# An antibody Fv against 5-carboxymethyl-2-hydroxymuconate delta-isomerase

The starting design was an antibody Fv whose heavy chain lay against a helix of the target while its light chain covered two neighbouring loops. The target was 5-carboxymethyl-2-hydroxymuconate delta-isomerase from Rhodobacterales. All structures and changes in binding described here were predicted, not measured.

Target: MPHFIVEYSADVTTHHDMKNLCQALFDSAKESGAFPDTNAIKVRATPATHWVLGHGDSGFVHVTIRLLAGRDSATQALVTQTALKTLKAHLPLVGSLSVDIKDINPATYAKHTR

Starting design: VH: DVQLQESGPGLVKPSQSLSLTCSVTGYSISNITFWNWIRQFPGNKLEWMGYIFSDEPPKYNPSLKNRVSITRDTSKNQFFLKLNSVTAEDTARYYCTRRGDMLQYWGQGTLVTVSA VL: DIVMTQSQKFMSTSVGDRVSITCKASQNIYENVAWYQQKPGQSPKLLIYSASYRFTGVPDRFTGSGSGTDFTLTINNMKSEDLADYFCQQASQAPYTFGAGTKLELK

Predicted starting complex, target first:
């Protein structure tokens, strides 16, 4: 049930295809072996229309990965490093790329799938 | 298509070092995943020995008390186990494995006997 | 270290039976357990990962269940080819420890 939430400065789309990036993130997550149910992987990207960057670079992309708690830091590093590799390959002109994990508490998570 | 194959001497004398090679075909060891060594003792007990992962320092089972090192050679698509100061208690079948959450590939294993 | 306990070292069974093999973790490992089958002369083969997900090619008569500390591998309609050693392993934190194994035998 992992959610990949991509936030990016709107200028990124000048040279990069964010739909293709979402597909690449989905495919690399599937191939990583880190997710038991690959049909539950969800990837979305939303632009920031206003931003300031400390180093004056040509934009940012940040991925927050929400997944159920219980994985150790080694498995989380597999997930974040796999995603970062995908970002580097697809976003060569973006100056700031980052990936983070935020655990979902299983006790408070609710889901319905038809 | 992914295959892992262990190789190395089957007999090692006490106090010497055990050195094994895992040769990987059908998959690049430069990919981000866990490359492990696992051993199985007489009596079937399994022990995870350690892994190498990405560009991070290797991680080892503390039970091996710093006798173990795991390294790789990406140009040969191989990774290696070295176990120092062996005793008869290190006699086991040694497996190399690739491990993610879903994908698990084991080599056939190679028997290493530690005997005078 | 997390201790994985398989309390039954041997289990006697018959073809067609429903067999349940248990594994208990010494602390909460959520769903981070794998089950392996090993036949004589072979390497272990992954059956179940993340407590309940069958690995590719594993027959649906194998099911895994449990969370937290108590885990079960169930074989429905046991077949002669299922006579093997079965091991659990925790994948929650290093060192990634195994249970001692359960051998299935014919009655």
């Amino acid at each position: 049930m992992p959610h990949f939430i991509v936030e990016y400065s709107a200028d990124v789309t000048t040279h990069h295809d964010m739909k293709n990036l979402c597909q690449a993130l989905f495919d690399s997550a599937k191939e990583s072996g880190a997710f038991p149910d690959t049909n539950a992987i969800k990837v979305r990207a939303t632009p920031a229309t206003h931003w300031v960057l400390g180093h004056g670079d040509s934009g940012f992309v940040h991925v927050t990965i929400r997944l159920l708690a219980g994985r150790d830091s080694a498995t989380q590093a597999l997930v974040t490093q796999t995603a970062l590799k995908t970002l580097k390959a697809h976003l060569p002109l973006v100056g700031s790329l980052s990936v983070d994990i935020k655990d979902i508490n299983p006790a408070t998570y609710a889901k319905h799938t038809r | 298509d992914v295959q892992l194959q262990e190789s190395g001497p089957g007999l090692v004398k006490p106090s010497q070092s055990l050195s094994l090679t895992c040769s990987v075909t059908g998959y690049s060891i430069s990919n981000i995943t866990f490359w492990n060594w696992i051993r199985q003792f007489p009596g079937n007990k399994l022990e995870w020995m350690g892994y190498i992962f990405s560009d991070e320092p290797p991680k080892y089972n503390p039970s091996l008390k710093n006798r173990v090192s795991i390294t790789r050679d990406t140009s040969k698509n191989q990774f290696f186990l070295k176990l120092n100061s062996v005793t008869a208690e290190d006699t086991a079948r040694y497996y190399c494995t690739r491990r993610g959450d879903m994908l698990q590939y084991w080599g056939q294993g190679t028997l290493v006997t530690v005997s005078a | 270290d997390i201790v994985m306990t398989q309390s039954q070292k041997f289990m006697s069974t018959s073809v067609g039976d429903r067999v349940s093999i248990t594994c208990k973790a010494s602390q909460n490992i959520y769903e981070n357990v794998a089950w392996y089958q090993q036949k004589p002369g072979q390497s272990p083969k992954l059956l179940i990962y993340s407590a309940s997900y069958r690995f590719t090619g594993v027959p649906d008569r194998f099911t895994g269940s449990g969370s937290g500390t108590d885990f079960t591998l169930t074989i429905n309609n046991m077949k002669s080819e299922d006579l093997a050693d079965y091991f659990c392993q925790q994948a929650s934190q290093a060192p990634y420890t195994f249970g001692a194994g359960t051998k299935l035998e014919l009655k």

Numbering runs sequentially along each chain. Heavy-chain I32, F34, F53, S54 and E56 met the target helix from A74 to K85, and CDR-H3 lay along target G33 and A34. The light chain reached target P36, D37 and the A69 to D72 loop. Each mutant was made from the working design, the best up to that point, and compared with it.

## The helix face and adjoining loops

The first mutant combined heavy-chain F53->M with light-chain Y30->N. The phenylalanine had rested on target A77, L78 and Q81, and the tyrosine on A69 and G70. Were the binder to take on both, the predicted result would be a large loss of binding. No reliable pose emerged. Two flat packing surfaces had gone at once, so neither could be blamed alone.

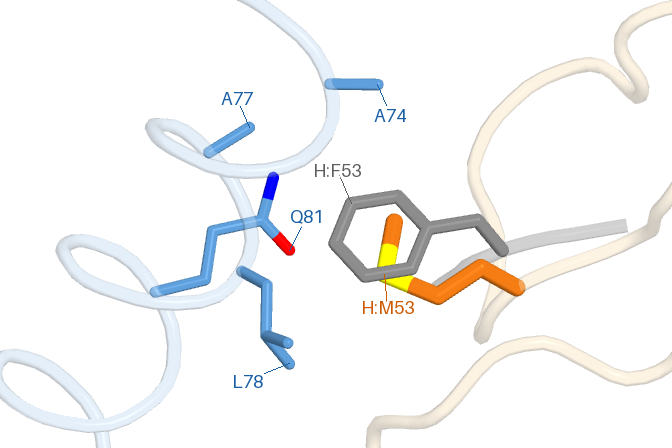
Heavy-chain F53->M laid onto the earlier design's pose by target A77, L78 and Q81, with the old side chain gray, the new one orange and target residues blue. Only one of the repeated predictions is pictured each time, with dashes for its possible hydrogen bonds; a bond that most other predictions lack is treated as absent in the text.

Heavy-chain M102->D replaced a residue whose backbone hydrogen-bonded to that of target G33. With it in place, the binder appeared to roughly match the working design. The aspartate only grazed G33, but small gains elsewhere, including a bond from light-chain S92 to the target G70 backbone, may have compensated. It was not kept.

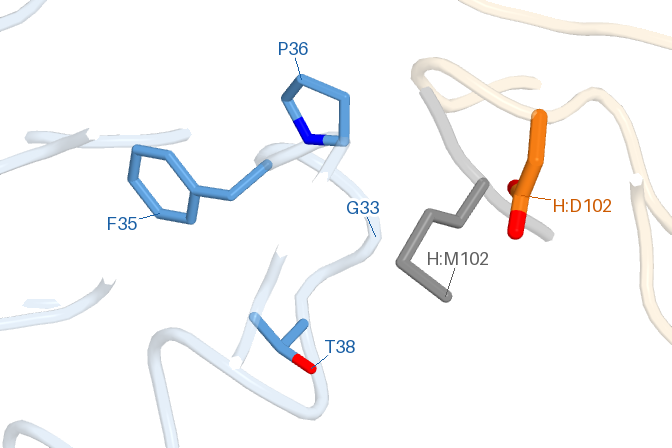
Heavy-chain M102->D near target G33, F35 and P36.

Heavy-chain E56 had hydrogen-bonded to target Q81. Given E56->F, the model expected greatly diminished binding. The complex could not be placed with confidence; a bulky nonpolar ring may have fitted poorly beside the glutamine's amide.

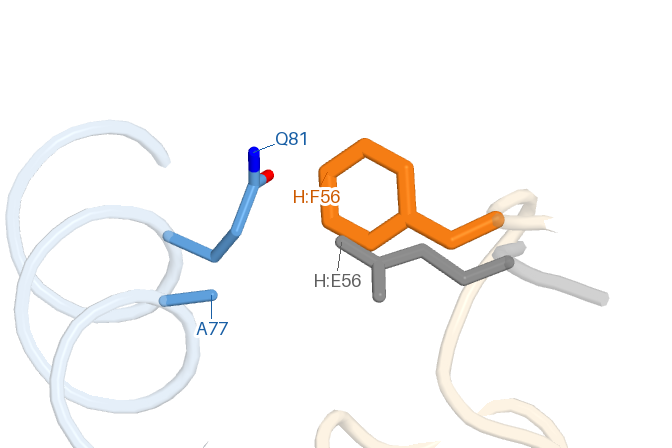
Heavy-chain E56->F beside target A77 and Q81.

Heavy-chain F34->Y came with light-chain S50->N. The phenylalanine had lain against target A74 and L78, and the serine against P36. The predicted effect on binding was strongly unfavorable, and the pose was uncertain. Each substitution put a larger polar group against a nonpolar surface, so either could have been responsible.

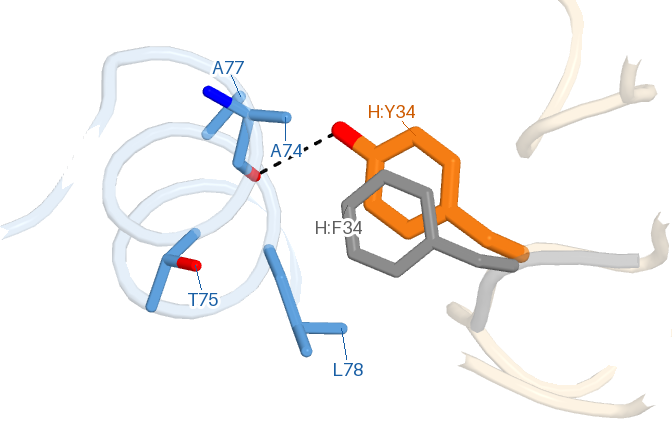
Heavy-chain F34->Y by target A74, T75 and L78.

Heavy-chain E56->Y exchanged the same partner of target Q81 for a ring bearing a hydroxyl. The modelled result was a large loss of binding, again without a trustworthy pose. Tyrosine can hydrogen-bond yet fared like phenylalanine, which suggested trouble with aromatic bulk or the loss of charge.

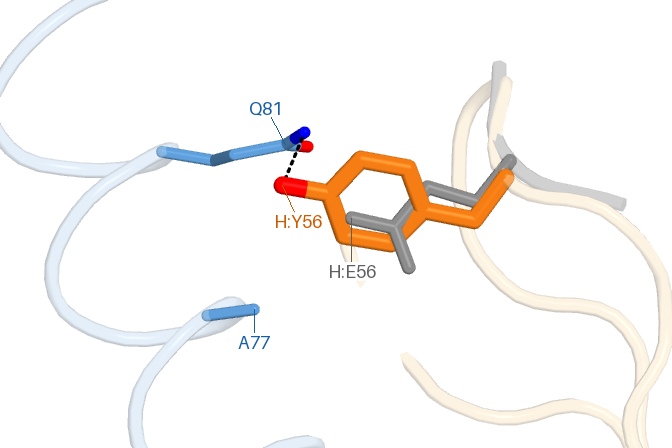
Heavy-chain E56->Y beside target A77 and Q81.

Heavy-chain F53->L was paired with heavy-chain Q104->R. F53 had covered target A77, L78 and Q81, whereas Q104 had no lasting contact. With both in place, the binder appeared to fall far short of the working design, and no dependable pose was found. Both mutants lacking the ring at 53 had done badly, hinting that it mattered, though each carried a second substitution.

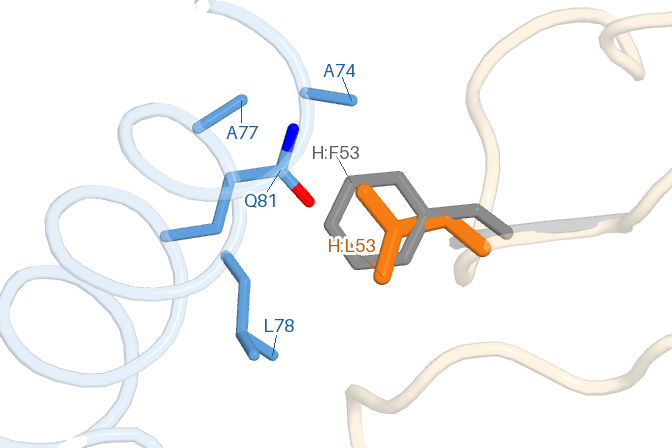
Heavy-chain F53->L against target A77, L78 and Q81.

## CDR-H3 and the Q81 edge

Heavy-chain G100 had only brushed target G33. Given G100->Q, the model expected improved binding. The glutamine hydrogen-bonded to the target S32 backbone and packed against S32 and L78, apparently filling unused space between two helices. Heavy-chain D101 lost its backbone bond to G33 but gained a salt bridge to target R71 and contact with T75. This mutant became the working design.

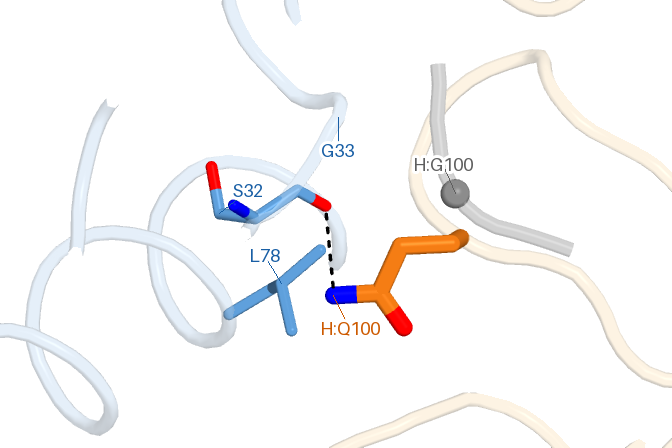
Heavy-chain G100->Q among target S32, G33 and L78.

Heavy-chain S54->L removed a hydroxyl that had hydrogen-bonded to target Q81. The predicted effect on binding was essentially null. Leucine leaned on Q81 instead, while heavy-chain F53 and E56 lost their contacts with it. Packing seemed able to stand in for hydrogen bonds here, so a lost bond alone probably did not explain the E56 mutants. Serine stayed.

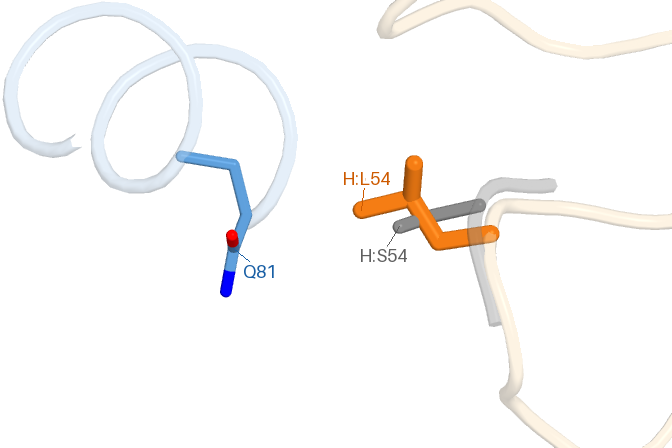
Heavy-chain S54->L next to target Q81.

Heavy-chain D101->G removed the side chain that touched target A34 and T75 and paired with R71. Were the binder to adopt it, the predicted result would be a large improvement in binding. The glycine made a backbone-to-backbone hydrogen bond with target S32, while heavy-chain M102 regained its backbone bond to G33 and reached P36. Glycine's small size and flexibility probably let the loop settle closer, outweighing the lost salt bridge. The substitution was carried forward.

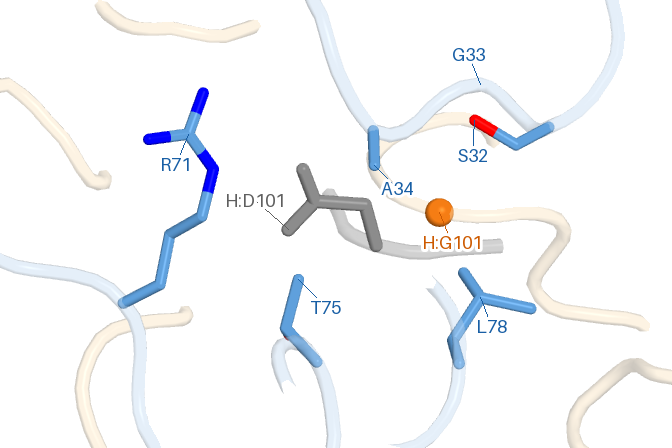
Heavy-chain D101->G near target S32, A34, R71 and T75.

## CDR-H1 and the light-chain contacts

Heavy-chain I32 now sat against target L78, Q81 and K85. With I32->Y in place, the binder appeared to underperform the working design. Tyrosine touched Q81, T82 and K85 but no longer L78, suggesting that the branched isoleucine fitted that nonpolar patch better.

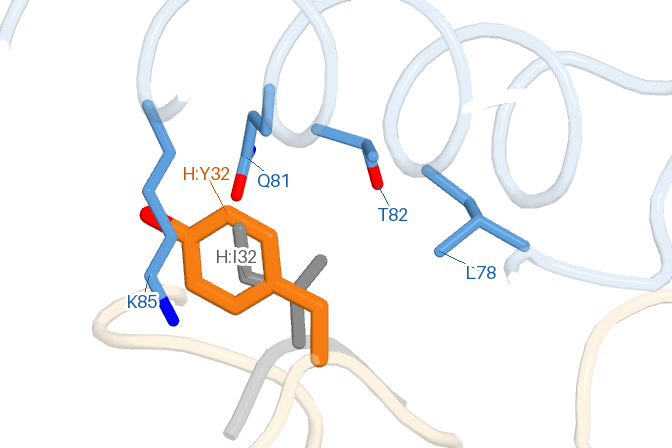
Heavy-chain I32->Y along target L78, Q81, T82 and K85.

Heavy-chain I32->P put a short, rigid residue at the same site. The model expected sharply diminished binding. Proline scarcely reached target L78, T82 and K85, and heavy-chain Q100 left target S32 to bond with the E31 backbone. Weakened packing on L78 was again a likely cause, perhaps compounded by a distorted loop.

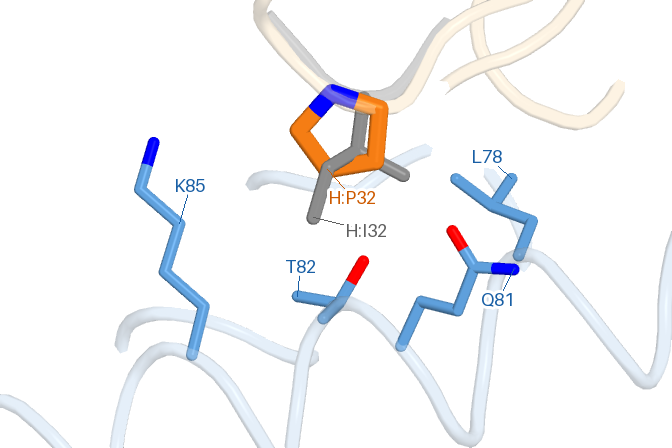
Heavy-chain I32->P facing target L78, T82 and K85.

Light-chain Y96->W enlarged a residue that hydrogen-bonded to target D72. The predicted effect on binding was unfavorable. Tryptophan kept a bond to D72, and light-chain S92 gained a backbone bond with it, so the contacts did not explain the decline.

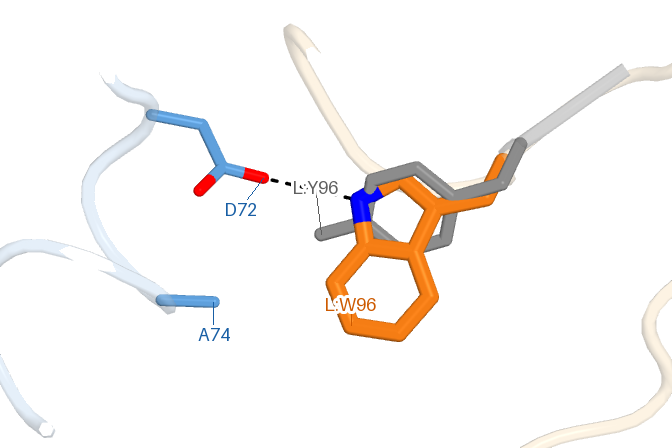
Light-chain Y96->W near target D72 and A74.

Light-chain Y53->F took the hydroxyl from a ring lying on target P36 and D37. The modelled result was little or no change in binding. Both contacts survived, implying that the ring did the work. Tyrosine was retained.

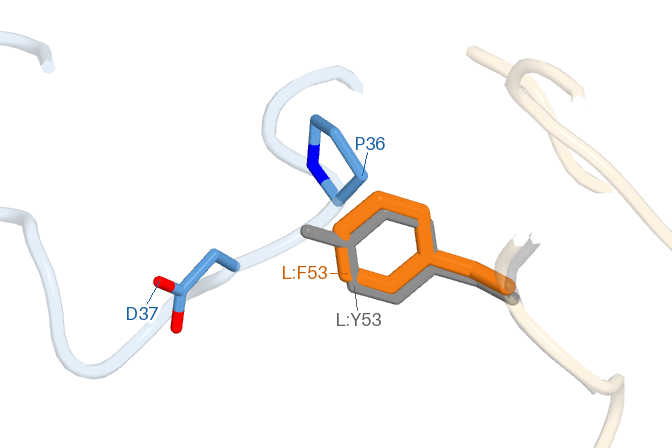
Light-chain Y53->F over target P36 and D37.

Heavy-chain F34->Y was then tried alone, at the ring that covered target A74 and L78. With it in place, the binder appeared far weaker than the working design. Tyrosine still touched A74 and hydrogen-bonded to its backbone, but lost L78. The bond from heavy-chain G101 to target S32 also disappeared, as did light-chain Y53's contact with D37. Making room for the hydroxyl probably shifted the interface, which could also account for the earlier double mutant.

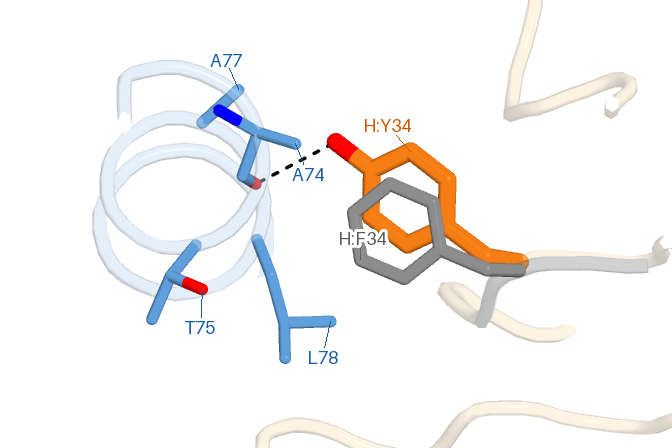
Heavy-chain F34->Y by target A74 and L78.

## The loop at G33 and the R71 side chain

Heavy-chain M102->D was combined with light-chain A91->L. The methionine had bonded to target G33 through its backbone and touched P36; the alanine had no persistent contact. Given both, the model expected improved binding. D102 kept the G33 bond and formed a salt bridge with target R71, while L91 just grazed D72. The aspartate, neutral in effect earlier, may have benefited from the removal of the acid at 101, but a contribution from the leucine could not be excluded. Both entered the working design.

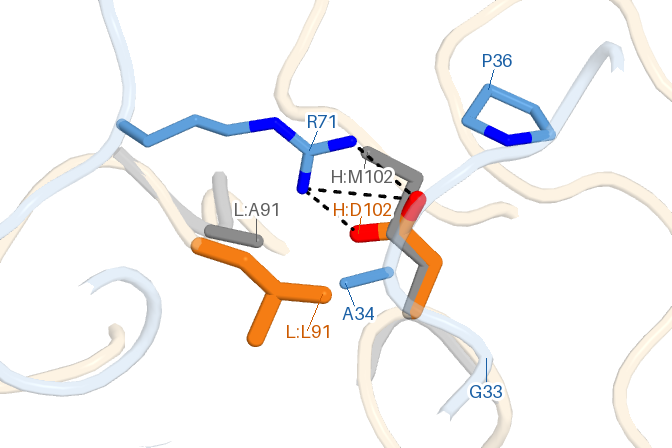
Heavy-chain M102->D with light-chain A91->L, near target G33, P36 and R71.

Heavy-chain G101->A and D102->N altered the residues that bonded to the backbone of target S32 and G33, with D102 also pairing with R71. The predicted effect on binding was unfavorable. Alanine rested against G33 and A34 without the S32 bond, and asparagine, lacking the salt bridge, hardly met G33. The added methyl, the lost charge or both could have been the cause.

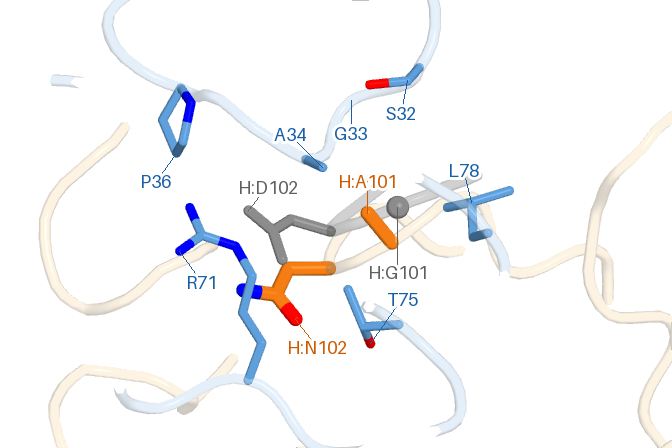
Heavy-chain G101->A and D102->N near target S32, G33, A34 and R71.

## The whole interface

The best design carried heavy-chain G100->Q, D101->G and M102->D with light-chain A91->L. Its interface was modelled with confidence, and it was predicted to bind far better than the start.

Final design: VH: DVQLQESGPGLVKPSQSLSLTCSVTGYSISNITFWNWIRQFPGNKLEWMGYIFSDEPPKYNPSLKNRVSITRDTSKNQFFLKLNSVTAEDTARYYCTRRQGDLQYWGQGTLVTVSA VL: DIVMTQSQKFMSTSVGDRVSITCKASQNIYENVAWYQQKPGQSPKLLIYSASYRFTGVPDRFTGSGSGTDFTLTINNMKSEDLADYFCQQLSQAPYTFGAGTKLELK

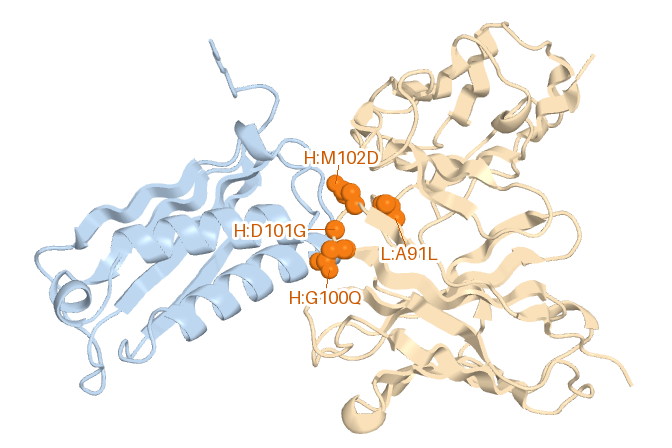
The final complex, with the target pale blue, the binder pale orange and side chains that differ from the start as orange spheres.

The predictions favored nonpolar packing around target L78, from isoleucine at heavy-chain 32 and phenylalanine at 34 and, less certainly, 53. Along target S32 and G33 they favored a close-lying CDR-H3, with glutamine at 100 and glycine at 101 bonding to the target backbone. An aspartate at 102 facing target R71 was favored in company with light-chain L91. On the light chain, either aromatic tried at 53 served against target P36, while tyrosine was preferred at 96 against D72.

The predictions disfavored tyrosine or proline at heavy-chain 32, a ring hydroxyl at 34, aromatics in place of the glutamate at 56, and probably any side chain at 101. A new hydrogen bond did not appear to make up for lost packing on target L78.